# Antibody substitutions against an aspartate racemase

The target is aspartate racemase from Alteromonadales.

Target sequence (residues cited without a prefix): MRTRNTINFIIDKYKAAGATSIIPCNSVRFVSDFIGELPERWESYDRDKLIKAVREICELGVTKGKLKRKREKNSKGYIYLIIS

Starting Fv (heavy chain H: and light chain L:, each numbered sequentially): VH: EVQLQESGPSLVKPSQTLSLTCSVTGDSLKSLSLSWIRKFPGNKLEYMGYIFNESSIEYHPSLKSRISITRDTSKNQYYLQLNSVTTEDTATYYCARWMFDYWGQGTSVTVSS VL: DIVLTQSPATLSVTPGDSVSLSCRASQSIYHFLHWYQQKSHESPRLLIKYASGQHSGIPSRFSGSGSGTDFTLSINSVETEDFGMYFCQQAIDDFTTFGGGTKLEIK

Here is the predicted structure of the unmutated complex.
Amino acid sequence: MRTRNTINFIIDKYKAAGATSIIPCNSVRFVSDFIGELPERWESYDRDKLIKAVREICELGVTKGKLKRKREKNSKGYIYLIIS
Amino acid sequence: EVQLQESGPSLVKPSQTLSLTCSVTGDSLKSLSLSWIRKFPGNKLEYMGYIFNESSIEYHPSLKSRISITRDTSKNQYYLQLNSVTTEDTATYYCARWMFDYWGQGTSVTVSS
Amino acid sequence: DIVLTQSPATLSVTPGDSVSLSCRASQSIYHFLHWYQQKSHESPRLLIKYASGQHSGIPSRFSGSGSGTDFTLSINSVETEDFGMYFCQQAIDDFTTFGGGTKLEIK
């Protein structure tokens, strides 16, 4: 699966589940349920690598206008709002 | 379709180790994440922890000193060990996928002398 | 520590009634709240995900609403198979927690 398709795929998984935002720090358990549908290298990621990969996908989603970044006050990073 | 089933002893003595197995059948290799949850008498649910892979296991802080979650992918089995049990560990134990859309049937464990 | 408080603890109704079950979080969890049903001698069943997203195969009479700290599960026209326990769950972090439950019972 190419990076562009991966962005859309992950965002669509969240939307289909009813989510209106993505927080990479709590994404591990959600993404793990469909990890086998992602590029094979994702299956070898540890928790921190998986979070980083989701964060990178979210930043690309912002660049492509599919997500909007919302600033967090604490050290947990951004919340990414899904643009309908 | 994924099916989950818990197995293990129904009675364990205080100070012993509780050992449970979750057997996965169906399209099990697509689900790499498995959680353990327990329900106490009085209908209170407690999340215990999960395993994504051998490098990514998370335990609830209240259990961290005495819990172990492991797996054997060749057998499609996941394991829970809870050390040094007391009567307060009496509960029904479930395994479940993340999003908790698939749960096992539950296994009732009593900790008693 | 995020505490979820469900109310009422017990709700006695007649089939056909419409009801609302409350779940309140001790701090904002945005929309990261899920609802489950558990009948006697059965495993929990996922009903609603992310506060308002209906899970596949769940009857349309179940709906969820709310965000932040105040959440509601609504059952429009309760059916006899709906009696049992209902739990909310916060999933904003790895230490997911559950509410104490609401028992829906026949009047």
């Amino acid at each position: 699966m190419r990076t562009r398709n991966t962005i859309n795929f992950i965002i669509d998984k969240y939307k289909a589940a009813g989510a209106t935002s993505i927080i990479p720090c709590n994404s591990v358990r959600f993404v793990s349920d469909f990890i086998g549908e992602l590029p094979e290298r994702w299956e070898s990621y540890d928790r921190d690598k998986l979070i980083k990969a989701v964060r990178e996908i979210c930043e690309l989603g912002v660049t492509k206008g599919k997500l909007k970044r919302k600033r967090e006050k604490n050290s947990k990073g951004y919340i990414y709002l899904i643009i309908s | 379709e994924v099916q989950l089933q818990e197995s293990g002893p129904s009675l364990v003595k205080p100070s012993q180790t509780l050992s449970l197995t979750c057997s996965v059948t169906g399209d099990s290799l697509k689900s790499l994440s498995l959680s353990w949850i327990r329900k106490f008498p009085g209908n209170k649910l407690e999340y215990m922890g999960y395993i994504f892979n051998e490098s990514s296991i998370e335990y609830h802080p209240s259990l961290k000193s005495r819990i172990s979650i492991t797996r054997d992918t060749s057998k499609n089995q996941y394991y829970l060990q809870l050390n040094s049990v007391t009567t307060e560990d009496t509960a029904t134990y479930y395994c479940a996928r993340w999003m908790f859309d698939y749960w096992g049937q539950g296994t009732s464990v009593t900790v008693s002398s | 520590d995020i505490v979820l408080t469900q109310s009422p603890a017990t709700l006695s109704v007649t089939p056909g009634d419409s009801v609302s079950l409350s779940c309140r979080a001790s701090q904002s969890i945005y929309h990261f709240l899920h609802w489950y049903q558990q009948k006697s001698h059965e495993s929990p069943r996922l009903l609603i995900k992310y506060a308002s997203g209906q899970h596949s195969g769940i009857p349309s009479r179940f709906s969820g609403s709310g965000s932040g700290t105040d959440f509601t599960l609504s059952i429009n026209s309760v059916e006899t198979e709906d009696f049992g326990m209902y739990f909310c769950q916060q999933a904003i972090d790895d230490f997911t927690t559950f509410g104490g439950g609401t028992k829906l019972e026949i009047k």

All structures and changes in binding here come from computation, not experiment.

1. The first candidate is H:Y50H/H:S55V, in CDR-H2. H:Y50 rests against V28 and R29, while H:S55 grazes D46. Predicted affinity decreases, so the starting design remains the template. The valine reaches D46, but the histidine finds no stable contact, and the hydrogen bonds from H:Y47 to R29 and L:H31 to T20 disappear. The smaller ring may leave this patch poorly covered.

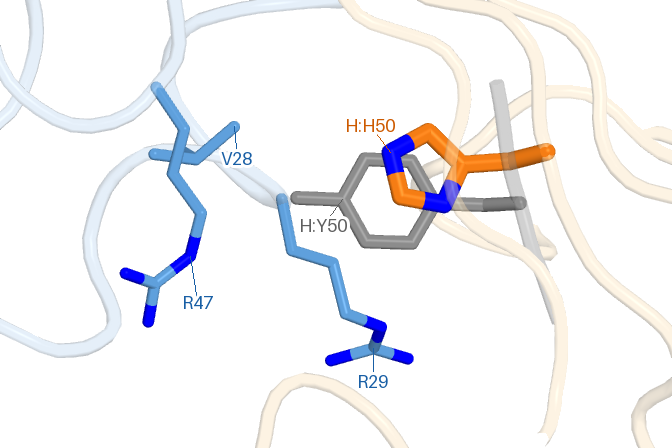
H:Y50H beside V28, R29 and R47, with the old side chain in gray, the new one in orange and target residues in blue. In every panel, a dashed line is a polar contact in that particular model; the description keeps to bonds found in a majority of the models.

2. H:S31D/L:Y50W replaces a CDR-H1 serine at the edge of D33 and a CDR-L2 tyrosine lying across A17, G18 and A19. The pair is predicted to be severely damaging and is dropped. No reliable complex emerges. Repulsion from D33 or crowding by the larger ring could be responsible.

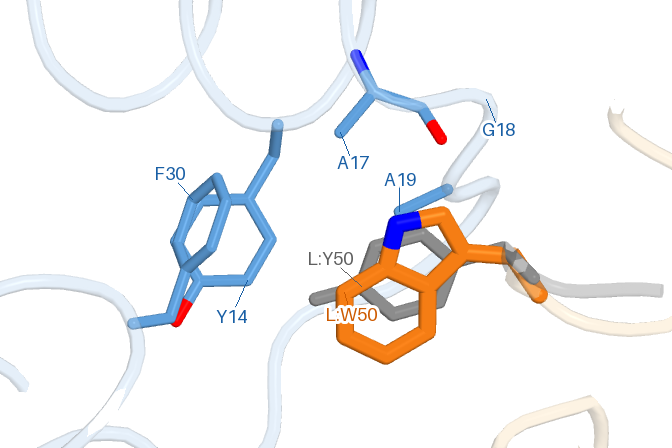
L:Y50W with Y14, A17, G18, A19 and F30.

3. L:F32Y adds a hydroxyl to a CDR-L1 ring that contacts I23. This candidate is predicted to bind more tightly and becomes the template. The tyrosine keeps that contact, adds N26, and hydrogen-bonds to the backbone of S21 and I23. The hydroxyl probably helps by satisfying exposed backbone groups without sacrificing nonpolar packing.

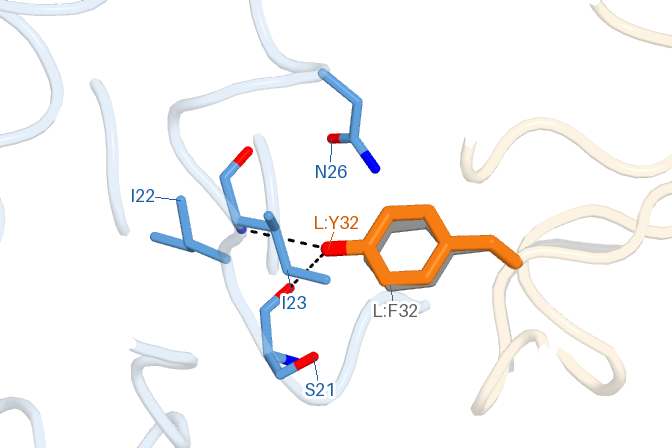
L:F32Y with S21, I22, I23 and N26.

4. H:K30E/L:Y50H reverses a CDR-H1 charge near the similarly charged R2 and shrinks the ring covering A17 to A19. Predicted affinity decreases sharply, and the template stays. The candidate cannot be placed on the target with confidence. Since glutamate should suit a nearby arginine, suspicion falls on the histidine, although neither substitution is tested alone.

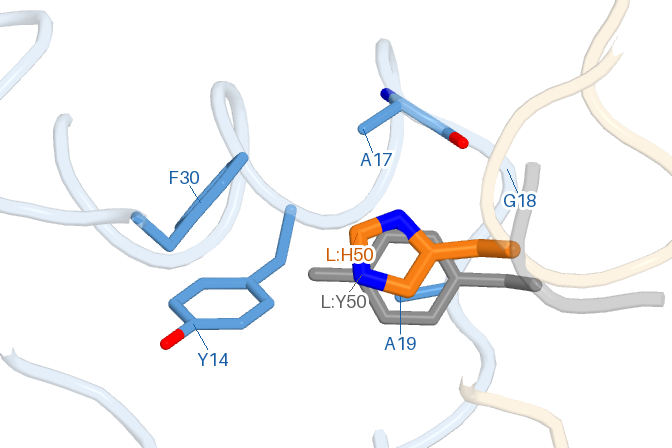
L:Y50H with Y14, A17, G18, A19 and F30.

5. In H:L32R/L:G53T, the CDR-H1 leucine sits against I35 and the CDR-L2 glycine only skims A17 and G18. The combination is predicted to be advantageous and is carried forward. The arginine lies along D33 and hydrogen-bonds to its backbone, while the threonine meets G18. H:D101 no longer sits close to the like-charged D33. Either added contact or reduced repulsion could explain the gain.

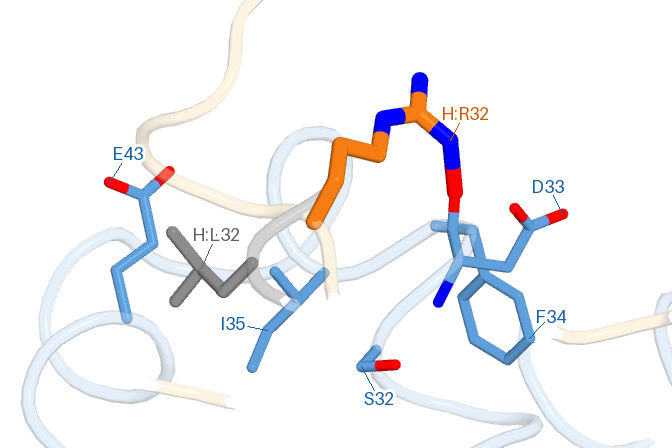
H:L32R with S32, D33, F34, I35 and E43.

6. L:Y50F/L:T53V removes hydroxyls from the residues covering A17 to A19 and touching G18, respectively. Both substitutions are predicted to be tolerated, without a gain that would replace the template. Their contacts persist, though hydrogen bonds from L:Y32 to S21 and L:D93 to R29 are lost. Shape seems to matter more here than the hydroxyls.

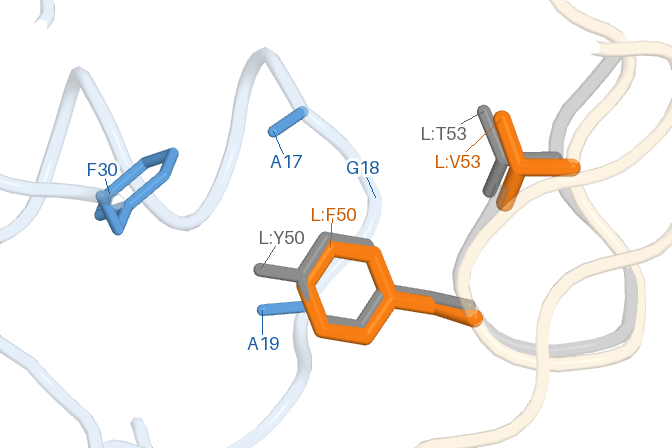
L:Y50F/L:T53V with A17, G18, A19 and F30.

7. L:A91G/L:I92Y alters CDR-L3, where both residues hydrogen-bond to N26 through their backbones and the isoleucine also touches I23. Predicted affinity increases, making this the new template. Those contacts survive, and the tyrosine extends to hydrogen-bond with E72. Its reach is a plausible cause, though glycine may also help the loop settle.

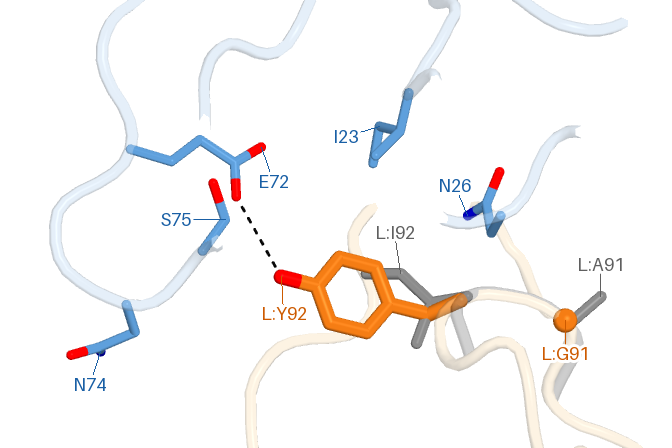
L:A91G/L:I92Y with I23, N26, E72, N74 and S75.

8. H:W98G/L:Y32E replaces the CDR-H3 tryptophan on R29 and F30, and the tyrosine that bonds to S21 and I23. Predicted affinity is essentially unchanged, and the template stands. Glycine makes only glancing contact, but H:M99 now reaches R29. The glutamate retains packing on I23 without the hydrogen bonds, and L:H31 loses its hold on A19 to S21. The contacts do not explain why these losses cost so little.

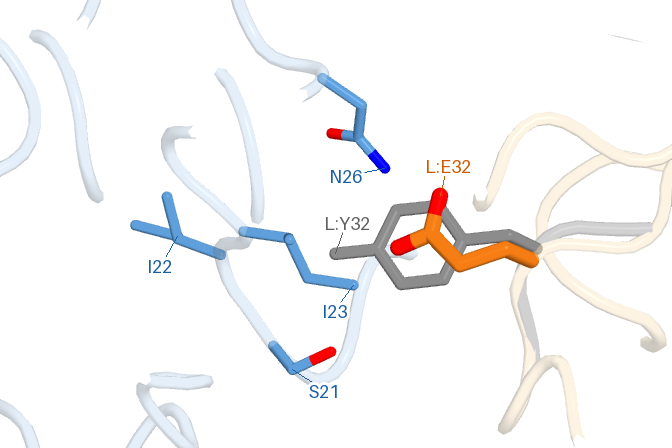
L:Y32E with S21, I22, I23 and N26.

9. H:F52R/L:Y50N exchanges the CDR-H2 ring nestled among V28, S32, I35 and L50, and the ring over A17 to A19. This is predicted to weaken binding greatly and is discarded. The model finds no dependable binding arrangement. Both substitutions bring polar groups to largely nonpolar surfaces, so either could be the cause.

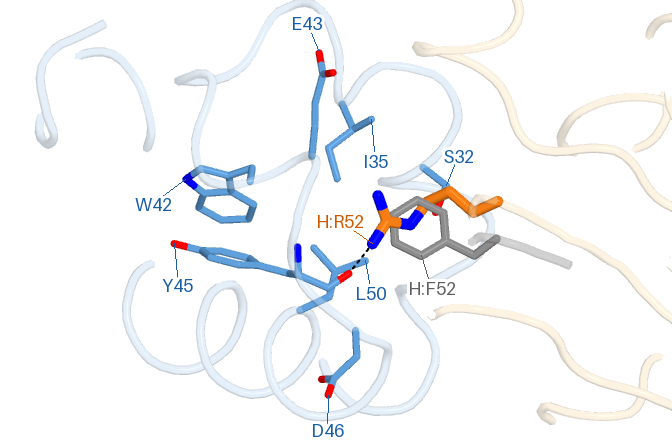
H:F52R with S32, I35, W42, E43, Y45, D46 and L50.

10. The next candidate is H:S31Q/L:D94T. The serine brushes S32, and the CDR-L3 aspartate forms salt bridges with R29 and R47. Binding is predicted to stay about level, so the template is kept. Glutamine bonds to the D33 backbone, while threonine preserves a backbone bond to R29 and hydrogen-bonds to R47. These may offset the lost salt bridges and a lost bond between L:Y30 and E72.

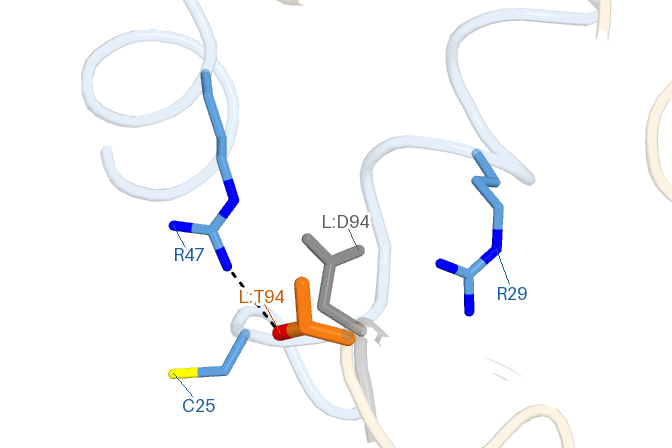
L:D94T with C25, R29 and R47.

11. H:S33V/H:W98G/L:H31N changes a CDR-H1 serine bonded to S32, the tryptophan on R29 and F30, and a CDR-L1 histidine that contacts A19 and S21 and bonds to the T20 backbone. The trio is predicted to strengthen binding and becomes the template. Valine fits against V28, R29 and S32, and asparagine hydrogen-bonds to T20 and the backbone of G18 and T20. H:M99 and H:F100 meet R29, perhaps using room the tryptophan vacates, and H:Y50 bonds to R47. Together these gains apparently outweigh losses that include the L:Y92 bond to E72.

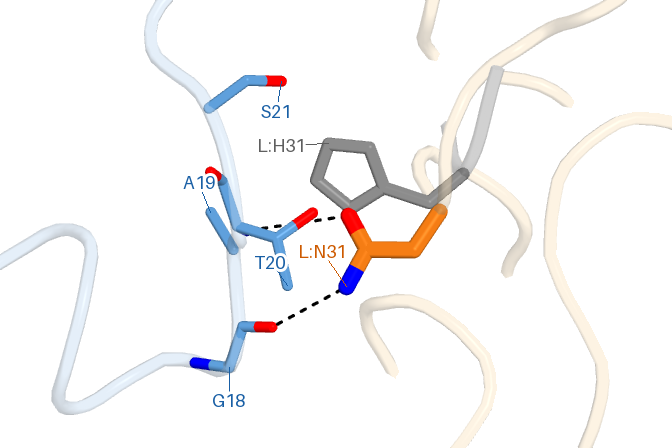
L:H31N with G18, A19, T20 and S21.

12. H:S31G/H:S55G/H:G98S involves residues with only faint contacts, to S32, to D46, and to R29 and D33, respectively. Predicted affinity hardly moves, and the candidate is set aside. H:G31 remains peripheral, H:G55 has no lasting contact, and H:S98 leans on D33. These small side chains probably contribute little.

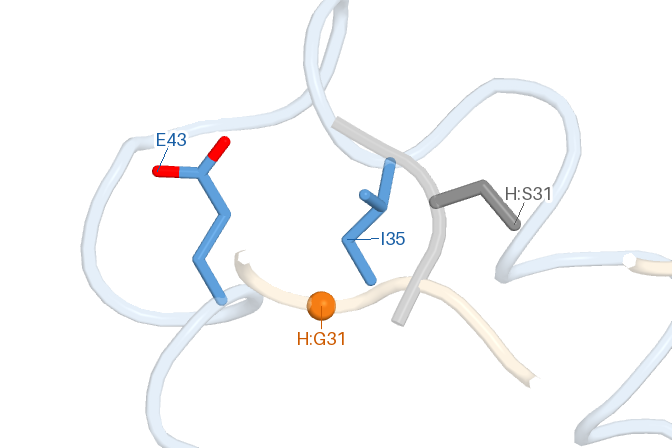
H:S31G with I35 and E43, showing the old binder superimposed on the new pose.

13. H:L29Q/H:S55K/L:Y50F replaces a CDR-H1 leucine with no regular target contact, the serine near D46, and the tyrosine over A17 to A19. The set is predicted to be tolerated but no better than the template, which stays. Glutamine remains out of contact, and lysine touches D46 without forming a salt bridge. Phenylalanine covers the same stretch and reaches F30, again suggesting that the ring is what counts.

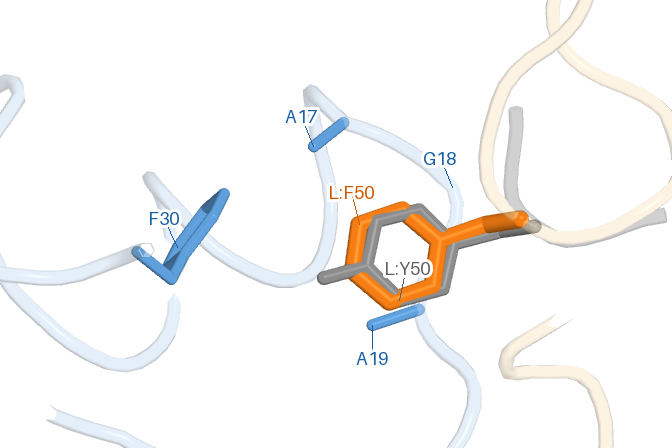
L:Y50F with A17, G18, A19 and F30.

14. H:V33R/H:Y50W enlarges the valine against V28, R29 and S32 and the tyrosine bonded to R47. The candidate is predicted to bind far more weakly and is rejected. The arginine bonds to the R29 backbone but brings positive charges together. Tryptophan touches V28 and loses the R47 bond, while H:Y47 releases R29 and H:F52 leaves V28 and L50. Repulsion and crowding are both plausible causes.

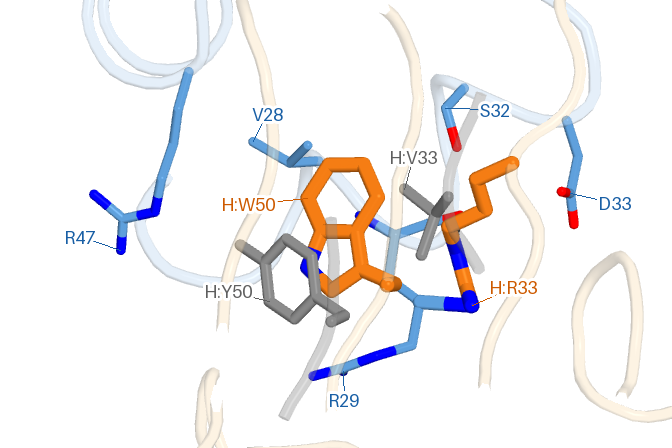
H:V33R/H:Y50W with V28, R29, S32, D33 and R47.

15. In H:S55I/H:F100L/L:T53S, the serine borders D46, the CDR-H3 phenylalanine contacts R29, and the threonine rests on A17. The predicted effect is neutral, leaving the template in place. Isoleucine gains contact with D46, leucine withdraws from the target, and serine scarcely reaches A17 and G18. New contacts from L:T96 to R29 and L:Y30 to K70 may compensate.

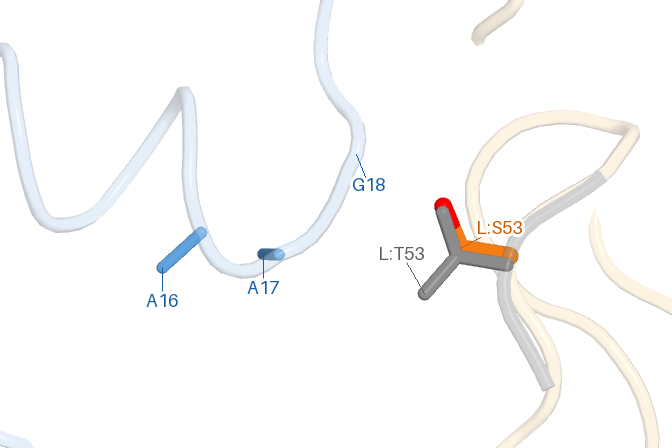
L:T53S with A16, A17 and G18.

16. L:D94E lengthens the acidic side chain paired with R47. Predicted affinity is about the same, and the substitution is not adopted. Glutamate maintains the salt bridge, although H:Y50 loses its bond to R47. The flexible arginine can probably accommodate either length.

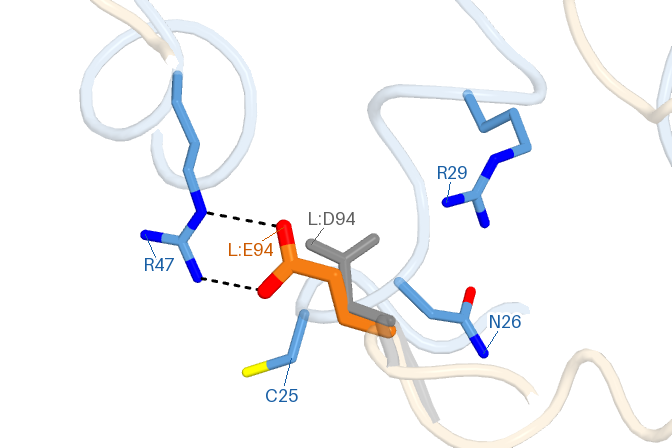
L:D94E with C25, N26, R29 and R47.

The best design is candidate 11, which accumulates H:L32R/H:S33V/H:W98G and L:H31N/L:F32Y/L:G53T/L:A91G/L:I92Y. It is predicted to bind much more tightly than the starting design, with a confidently modelled interface.

Final Fv: VH: EVQLQESGPSLVKPSQTLSLTCSVTGDSLKSRVLSWIRKFPGNKLEYMGYIFNESSIEYHPSLKSRISITRDTSKNQYYLQLNSVTTEDTATYYCARGMFDYWGQGTSVTVSS VL: DIVLTQSPATLSVTPGDSVSLSCRASQSIYNYLHWYQQKSHESPRLLIKYASTQHSGIPSRFSGSGSGTDFTLSINSVETEDFGMYFCQQGYDDFTTFGGGTKLEIK

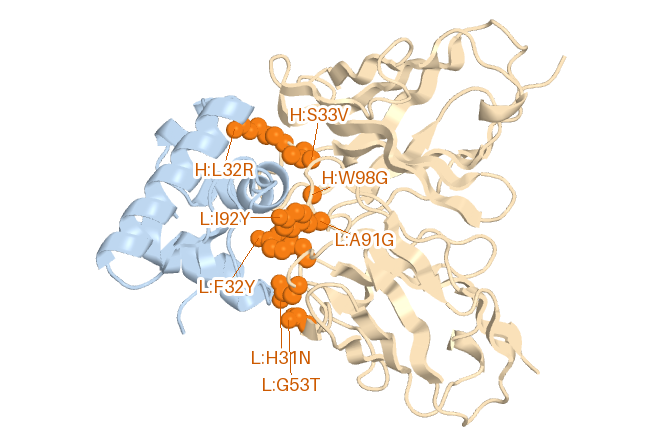
The final complex, with the target in pale blue, the binder in pale orange and side chains that differ from the start as orange spheres.

Along the target stretch from A17 to N26, the predictions favor rings combined with hydrogen bonds to the backbone. L:50 suits tyrosine or phenylalanine over A17 to A19, and asparagine at L:31 bonds to G18 and T20. Tyrosine at L:32 is the only gain traced to a single substitution, although glutamate is tolerated there alongside H:W98G. Tyrosines at L:30 and L:92 extend the interface to I79, while the CDR-L3 backbone holds N26.

Around V28, R29 and S32, the predictions favor a compact nonpolar residue at H:33, phenylalanine at H:52 and methionine at H:99, with no need for tryptophan at H:98. H:Y47 bonds to R29, and R47 is held by H:Y50, H:S56, H:E58 and an acidic or hydrogen-bonding residue at L:94. H:55 accepts varied side chains with no evident benefit.

The predictions argue against tryptophan or histidine at either H:50 or L:50, asparagine at L:50, and arginine at H:33 or H:52. Each was tried only with another substitution, so these cautions remain inferences.